Substitutions in a nanobody against the Clostridium Ylxp-like protein

The target is the Ylxp-like protein from Clostridium: MIIGTAEIVIRISWANSLKEKRMVSRSILAKIKNKFNISVAEIENMDEHKKLTIGLCCVSNSTNKSNEIINEVINFIYDNTEGEVIDVFTEIL

The starting nanobody, numbered sequentially, is: EVQLVESGGGLVQAGESLRLSCAASGSIAGALLLGWYRQPPGKQREGVAAIDKKDRTFYAESVKGRFAISKANAKNTVYLQMNSLRPEDTAVYYCKVLLNGRDYWGQGTQVTVSS

This is the structural model for those sequences.
């Protein structure tokens, strides 16, 4: 069993409140859940309105498959977020 | 598989400049995000600068206006221009490339800034 993980840090420079950040967070998380069969949630910086940290994981039978899934989700986030992806950390378990 | 090698570190005095280079063993043209991180003595590794596939740049507040990240895809190299160096910039500097869903890290290069 191979577990792929990623942490994606998104900057939302224009957000001036936690309400505005939560709108961005809810939107991108819903889009991810609708397109991919993975576990995903906001995992850090819950009290920072300009920073959104998304954690995700997937299960597969190979390192190559896990990298493919992670790559697809990261690119989807990059293309569909209302913020800027400023950092990503990946790991295969 | 991509290997990253940093170079350009060294000992300098406050106010001086250094340029770090990160040479990749393969193409970085498809990288979604490339960045520089540093680990000061006795502290956790922290992000310094990043550049994405659309050439947007991002900087830590402590280095804005002093550091500039760039890349040359044709040379498979990422650069960090470090101007107006301060003793608190003393750290091991690492480059990272996110390519095809994988993080690739260099071994690090030491930058020491004396007063």
């Amino acid at each position: 069993m191979i577990i792929g993980t990623a942490e994606i840090v998104i900057r939302i420079s224009w957000a001036n409140s936690l309400k505005e950040k939560r709108m961005v967070s809810r939107s991108i998380l819903a889009k991810i859940k609708n397109k991919f069969n993975i576990s995903v949630a906001e995992i850090e910086n819950m009290d920072e309105h300009k920073k959104l940290t998304i954690g995700l994981c997937c299960v597969s039978n190979s390192t190559n498959k896990s990298n493919e899934i992670i790559n697809e989700v990261i690119n989807f986030i990059y293309d569909n977020t209302e913020g800027e992806v400023i950092d990503v950390f990946t790991e295969i378990l | 598989e991509v290997q990253l090698v940093e170079s350009g570190g060294g000992l300098v005095q406050a106010g001086e400049s250094l340029r770090l280079s990160c040479a990749a063993s393969g193409s970085i043209a498809g990288a979604l995000l490339l960045g520089w991180y540093r680990q000061p003595p006795g502290k956790q590794r922290e992000g310094v600068a990043a550049i994405d596939k659309k050439d947007r740049t991002f900087y830590a507040e402590s280095v804005k206006g002093r550091f500039a990240i760039s890349k040359a895809n044709a040379k498979n190299t990422v650069y960090l221009q470090m101007n107006s160096l301060r003793p608190e910039d003393t750290a091991v500097y690492y480059c990272k490339v996110l390519l095809n869903g994988r993080d690739y890290w260099g071994q690090g290069t030491q930058v020491t800034v004396s007063s």

All structures and binding effects here are computed, not measured.

The first step changes binder phenylalanine 58 to leucine and lysine 96 to isoleucine. Phe58, in CDR2, rests on target Glu84 and Ile86, while Lys96, in CDR3, forms a salt bridge with target Asp87 and hydrogen-bonds to the Val88 backbone. Predicted binding is far weaker, so the start remains the baseline. The nanobody docks differently, with Leu58 on target Val59 and Ser60 and Ile96 grazing target Leu93. Losing both a ring and a charge pair may undo the original arrangement.

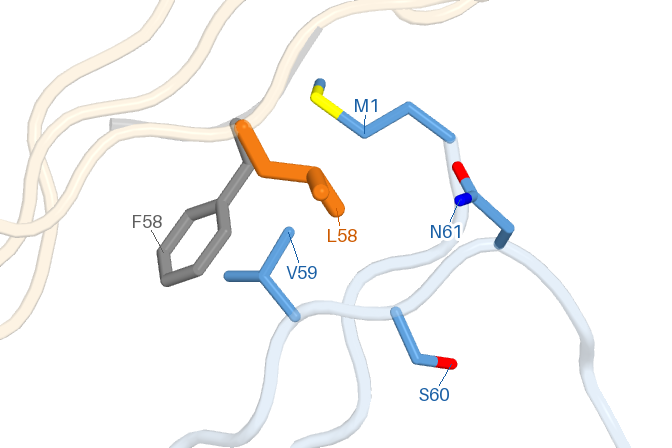
Phenylalanine 58 to leucine, with the old binder superposed on the new pose: old side chain gray, new orange, and target residues, including Val59 and Ser60, blue. Each close-up shows one of several predicted models, with close polar atoms joined by dashes; the discussion ignores those that don't recur across predictions.

Next come lysine 53 to arginine and phenylalanine 58 to tyrosine, both in CDR2. Lys53 lies against target Tyr78, and Phe58 against the Glu84 and Ile86 strand. The variant is a much poorer predicted binder. It has no reliable placement, so contacts cannot explain why such conservative changes cost so much.

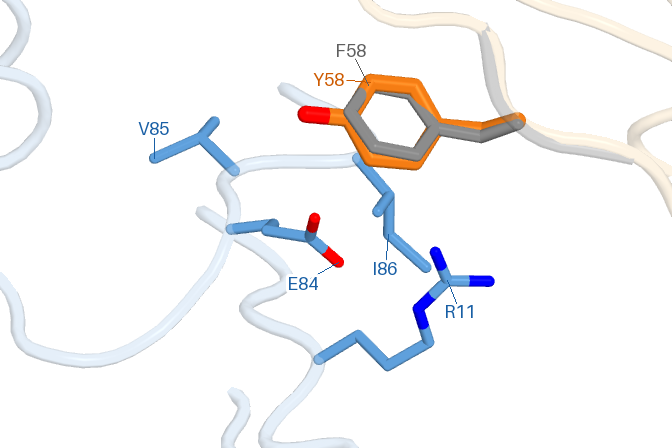
Phenylalanine 58 to tyrosine, overlaid on the earlier pose near target Glu84 and Ile86.

Phenylalanine 58 to tyrosine is then paired with leucine 33 to asparagine, at a CDR1 position touching target Asp87. The modelled interaction gets much weaker, with no dependable geometry. The recurring tyrosine hydroxyl is a suspect, though asparagine also gives up nonpolar surface.

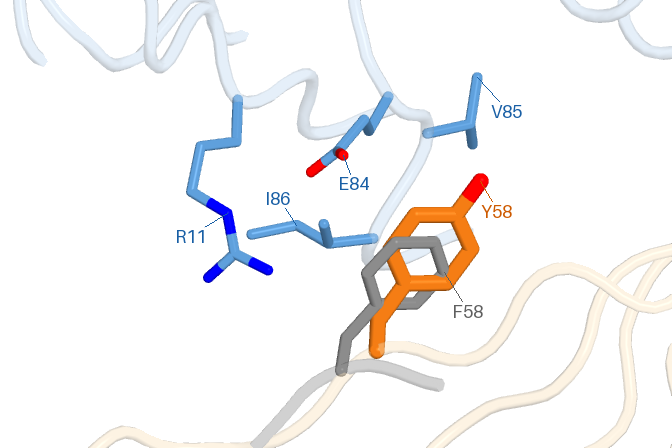
Phenylalanine 58 to tyrosine beside target Arg11, Glu84 and Ile86.

Phenylalanine 58 to glutamine and lysine 96 to leucine again replace the ring on target Ile86 and the charge beside target Asp87. The predicted effect is strongly negative, and the docking is uncertain. Leucine cannot make lysine's polar bonds, and flexible glutamine may pack less well than a flat ring.

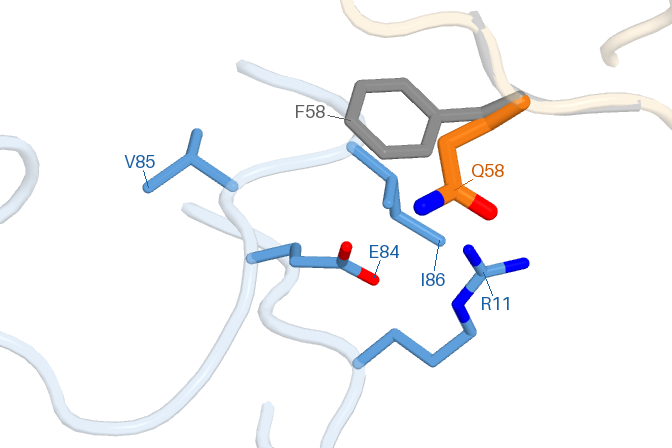
Phenylalanine 58 to glutamine, overlaid on the earlier pose near target Glu84 and Ile86.

The following step takes arginine 56 to histidine in CDR2 and glycine 101 to alanine in CDR3. Arg56 hydrogen-bonds to target Tyr78, and the Gly101 backbone to target Asn71 and Thr90. This design is predicted to bind far more weakly and cannot be placed with confidence. A methyl group might hinder the close backbone approach, or histidine might lack the reach of arginine.

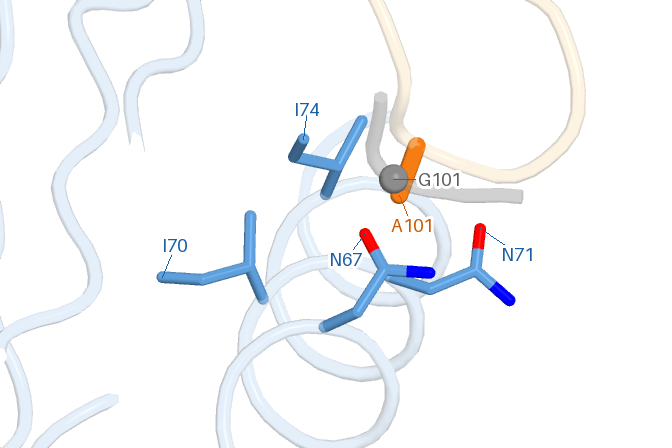
Glycine 101 to alanine beside target Asn67, Ile70, Asn71 and Ile74.

Arginine 56 to lysine and phenylalanine 58 to histidine alter the CDR2 hydrogen bond to target Tyr78 and the packing on target Glu84 and Ile86. Predicted binding is stronger, and both substitutions enter the baseline. Lys56 forms a salt bridge with Glu84. His58 keeps the ring packing and adds hydrogen bonds to target Arg11 and the Val85 backbone. Elsewhere, binder Lys53 gains a bond to target Asn75, and target Tyr78 bonds to the binder's Leu32 backbone instead of its Asp52. A positive charge and a compact polar ring plausibly suit this charged patch, although their contributions cannot be separated.

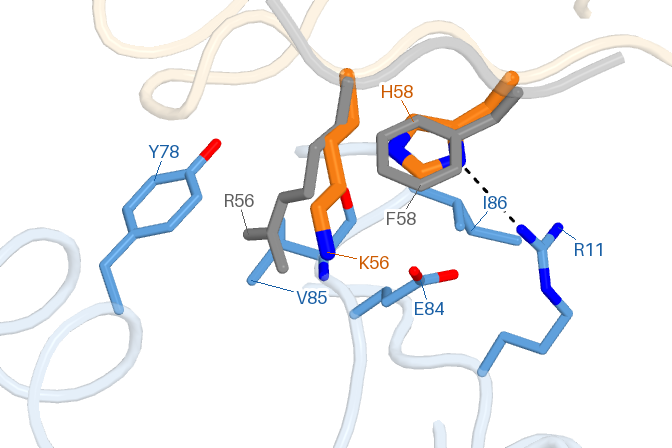
Phenylalanine 58 to histidine and arginine 56 to lysine with target Arg11, Tyr78, Glu84, Val85 and Ile86.

On that baseline, CDR3 receives lysine 96 to threonine and glycine 101 to leucine. Lys96 holds target Asp87 and the Val88 backbone, while Gly101 bonds to target Asn71. The result is a far poorer predicted binder with no clear pose. Threonine is probably too short to replace lysine, and leucine may crowd the target helix.

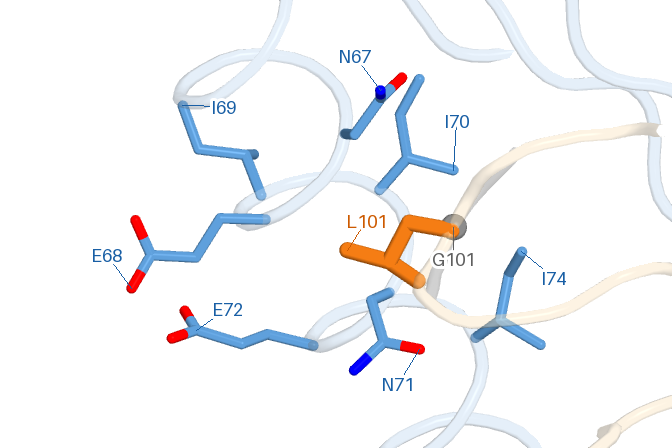
Glycine 101 to leucine, overlaid on the earlier pose near target Asn67, Ile70 and Asn71.

Leucine 33 to isoleucine and aspartate 52 to threonine change binder residues lying against target Asp87 and Tyr78, respectively. Predicted binding is much weaker, and no trustworthy contacts emerge. Both new side chains branch next to the backbone, which could disturb the shapes of CDR1 and CDR2.

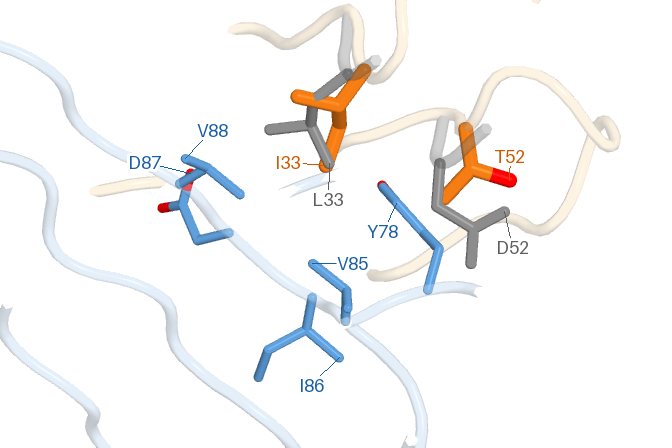
Leucine 33 to isoleucine and aspartate 52 to threonine, overlaid on the earlier pose near target Tyr78 and Asp87.

Another step combines lysine 53 to threonine with leucine 98 to alanine. Binder Lys53 engages target Asn75 and Tyr78, and Leu98, in CDR3, covers target Val88. The modelled interaction gets far weaker, leaving the orientation unresolved. Shortening both residues presumably sacrifices polar reach to the helix and hydrophobic contact with the strand.

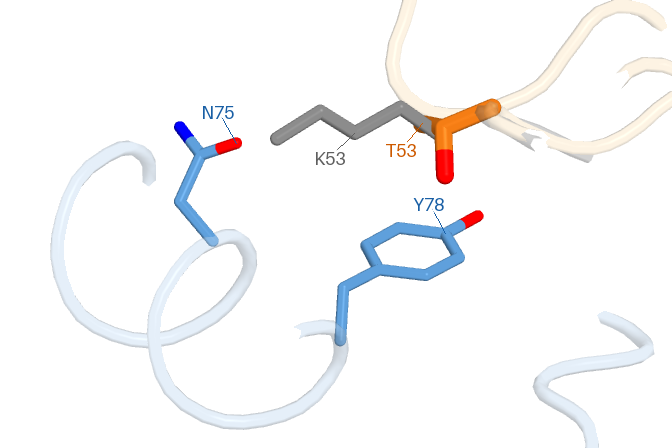
Lysine 53 to threonine, overlaid on the earlier pose near target Asn75 and Tyr78.

Lysine 54 to arginine and arginine 102 to lysine follow. Lys54, in CDR2, bonds to the backbone of target Tyr78, whereas Arg102, in CDR3, only brushes target Asn67 and Thr90. Predicted binding is essentially unchanged, and the baseline stays. Arg54 lies against Tyr78 and bonds to the target backbone there and at Thr81 and Gly83, while Lys102 remains peripheral. Binder His58 loses its bond to target Val85, which may offset the gains.

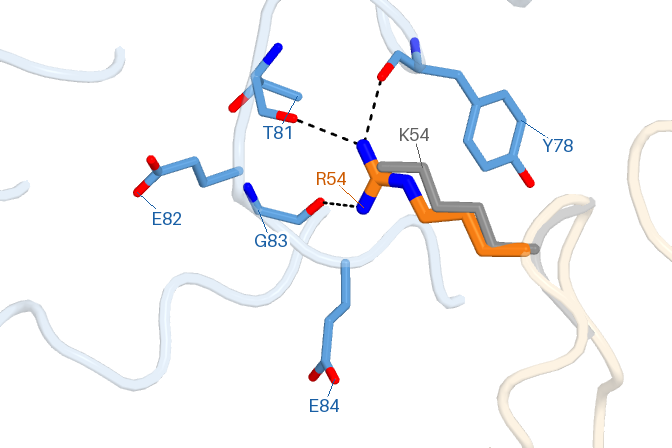
Lysine 54 to arginine beside target Tyr78, Thr81 and Gly83.

The next pair is histidine 58 to tyrosine and aspartate 103 to leucine. Binder His58 meets target Arg11 and Glu84 through Ile86. Asp103, in CDR3, rests on target Phe89 and Thr90 and hydrogen-bonds to the latter. The predicted effect is sharply negative, without a credible pose. Leucine cannot form side-chain hydrogen bonds, and tyrosine may be too long for the histidine site.

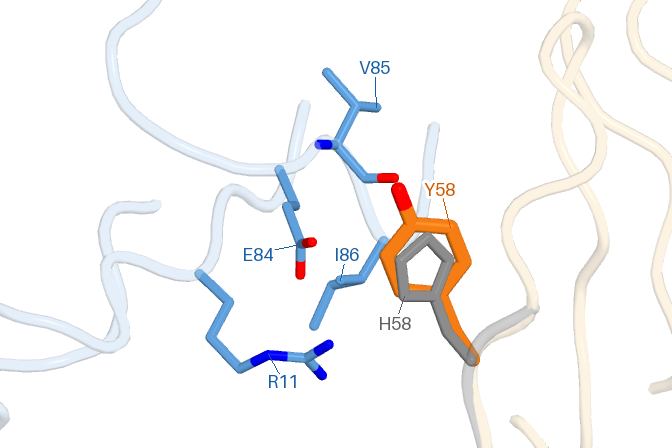
Histidine 58 to tyrosine, overlaid on the earlier pose near target Arg11, Glu84 and Ile86.

Leucine 33 to arginine and lysine 53 to tyrosine replace the binder's contact with target Asp87 and its links to target Asn75 and Tyr78. The variant is predicted to bind much more weakly, and its placement is doubtful. Arginine near an aspartate looks attractive, but the geometry may not allow pairing, or losing Lys53 may outweigh any benefit.

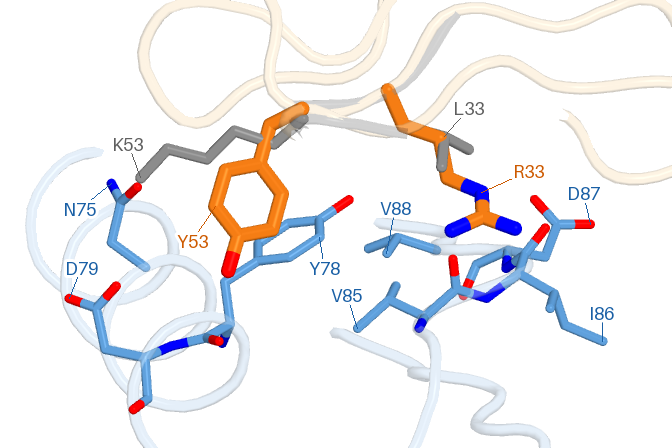
Leucine 33 to arginine and lysine 53 to tyrosine, overlaid on the earlier pose near target Asn75, Tyr78 and Asp87.

Within CDR1, leucine 32 to phenylalanine now accompanies leucine 33 to tryptophan. Leu32 touches target Asn71 and Ile74 and bonds through its backbone to Tyr78, while Leu33 touches only target Asp87. This is a better predicted binder and becomes the baseline. Phe32 spans target Ile74, Asn75 and Tyr78 on the helix and Val88 on the strand. Trp33 lies along target Val85 through Val88 and hydrogen-bonds to Asp87.

CDR2 adjusts too. Its Lys53 gains a salt bridge with target Asp79, and its Asp52 and His58 bond to target Tyr78 and Glu84, respectively, while backbone-mediated bonds to Tyr78 and Val85 are lost. The larger rings probably fill the space between helix and strand more fully, though neither can be credited alone.

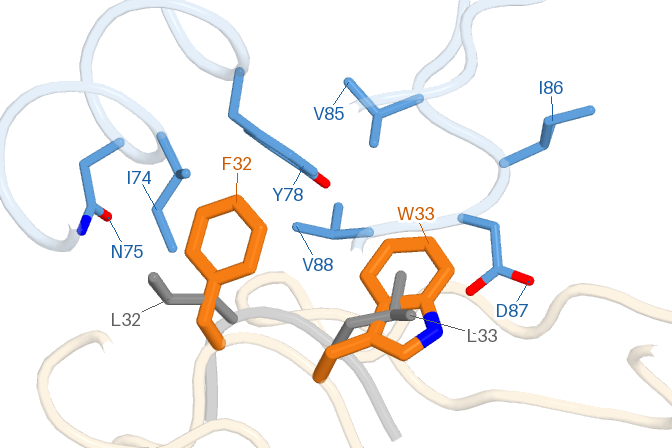
Leucine 32 to phenylalanine and leucine 33 to tryptophan with target Ile74, Tyr78, Asp87 and Val88.

Tryptophan 33 to threonine and arginine 102 to leucine then change the binder's ring along target Val85 through Val88 and its glancing contact with target Asn67 and Thr90. Predicted binding is far weaker, with no settled pose. Since Arg102 hardly participates, losing the broad indole surface seems the likelier cause.

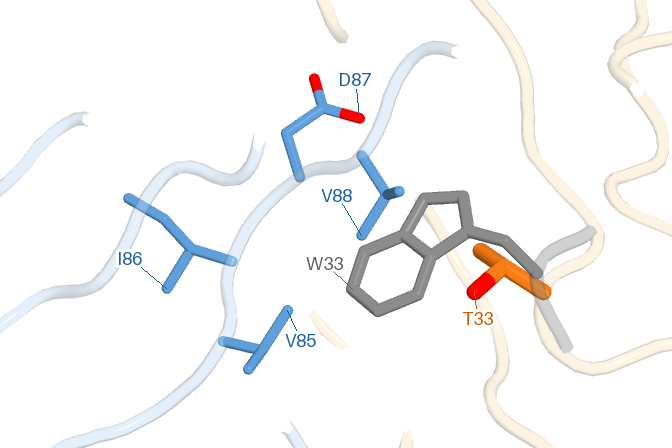
Tryptophan 33 to threonine, overlaid on the earlier pose near target Val85 through Val88.

Phenylalanine 32 to tryptophan comes with lysine 96 to serine. Binder Phe32 bridges the target's helix and strand, and Lys96 bonds to the backbone of target Val88. The modelled interaction gets much weaker, and the new contacts are uncertain. Tryptophan may overfill the site, while serine probably cannot reach the strand.

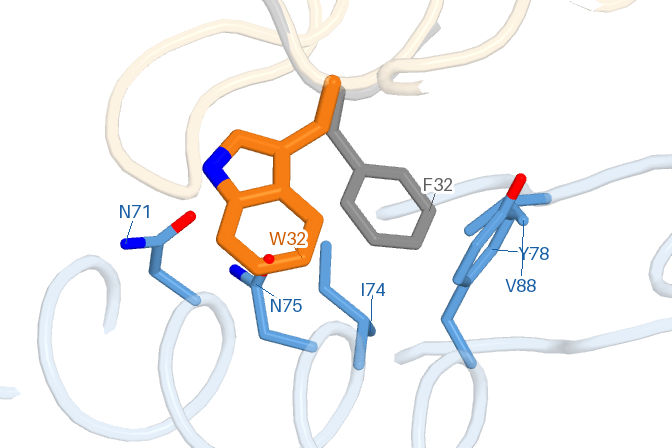
Phenylalanine 32 to tryptophan, overlaid on the earlier pose near target Ile74, Tyr78 and Val88.

A further step makes phenylalanine 32 to tyrosine and asparagine 100 to aspartate. Binder Phe32 sits among target Ile74, Tyr78 and Val88, and Asn100, in CDR3, skims target Asn67 and Asn71. The design is a much poorer predicted binder, lacking a convincing orientation. Burying a hydroxyl in largely nonpolar surroundings could be costly, though the added charge may also matter.

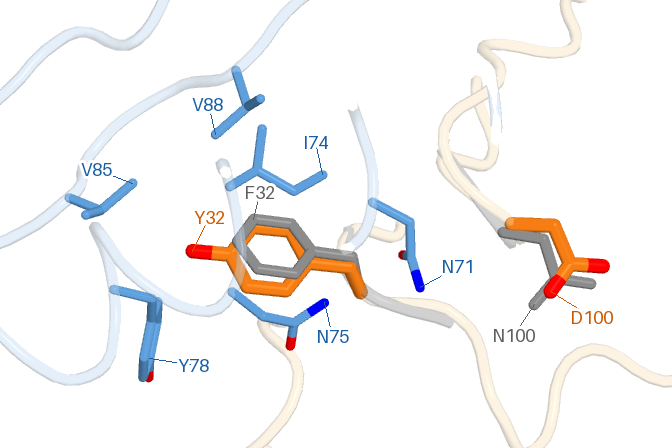
Phenylalanine 32 to tyrosine and asparagine 100 to aspartate, overlaid on the earlier pose near target Asn71, Ile74 and Tyr78.

Tryptophan 33 to arginine and lysine 56 to arginine affect the binder's packing around target Asp87 and its salt bridge to target Glu84. The predicted effect is strongly negative, and no reliable complex results. Both variants carrying Arg33 fare badly, suggesting that charge is no substitute for packing there, although neither isolates it.

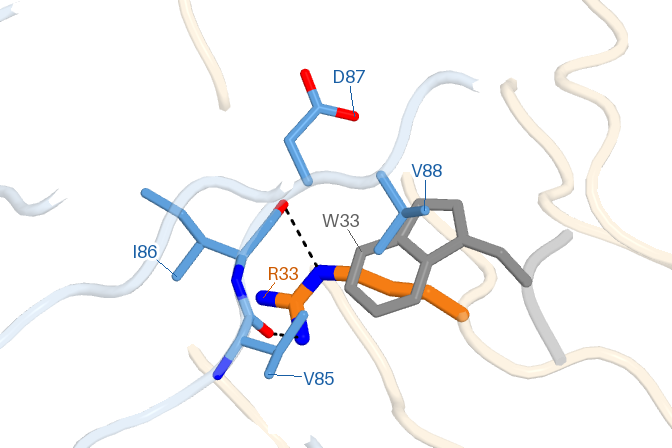
Tryptophan 33 to arginine beside target Val85 through Val88.

Phenylalanine 32 to tryptophan is also combined with lysine 53 to isoleucine. Binder Phe32 contacts the target helix and Val88, while Lys53 engages target Asn75, Tyr78 and Asp79. This variant is predicted to bind far more weakly, with its docking undefined. Crowding by tryptophan is again plausible, and isoleucine can supply neither the hydrogen bond nor the salt bridge.

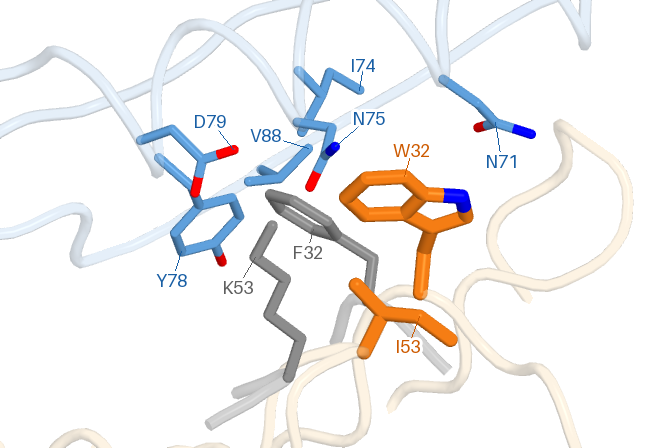
Phenylalanine 32 to tryptophan and lysine 53 to isoleucine with target Ile74, Asn75, Tyr78 and Asp79.

The best design carries leucine 32 to phenylalanine, leucine 33 to tryptophan, arginine 56 to lysine and phenylalanine 58 to histidine, and is a far better predicted binder than the start: EVQLVESGGGLVQAGESLRLSCAASGSIAGAFWLGWYRQPPGKQREGVAAIDKKDKTHYAESVKGRFAISKANAKNTVYLQMNSLRPEDTAVYYCKVLLNGRDYWGQGTQVTVSS

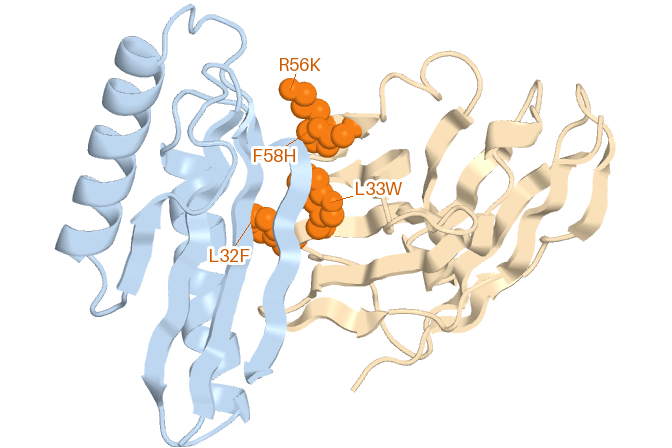
The final complex, with the target pale blue, the binder pale orange and side chains that differ from the start as orange spheres.

Against this target, the predictions favor an aromatic centre with polar partners around it. Binder position 32 suits phenylalanine between helix and strand, and position 33 suits tryptophan along the strand at target Asp87. In CDR2, they favor lysines at 53 and 56 facing target Asp79 and Glu84, a compact polar histidine at 58, and Asp52 and Lys54 around target Tyr78, with arginine apparently tolerated at 54.

The rest of the modelled interface is best preserved. Binder Lys96 reaches the backbone of target Val88, Leu98 supplies hydrophobic packing, Gly101 brings its backbone to target Asn71 and Thr90, and Asp103 bonds to that same threonine. Framework Tyr37 and Trp105, never varied, cover target Phe89. Because substitutions always come in pairs, individual blame is tentative, but the predictions argue against rings larger than phenylalanine at binder position 32, small polar or charged residues at 33, tyrosine at 58, adding a side chain at 101, and giving up lysine at 53 or 96.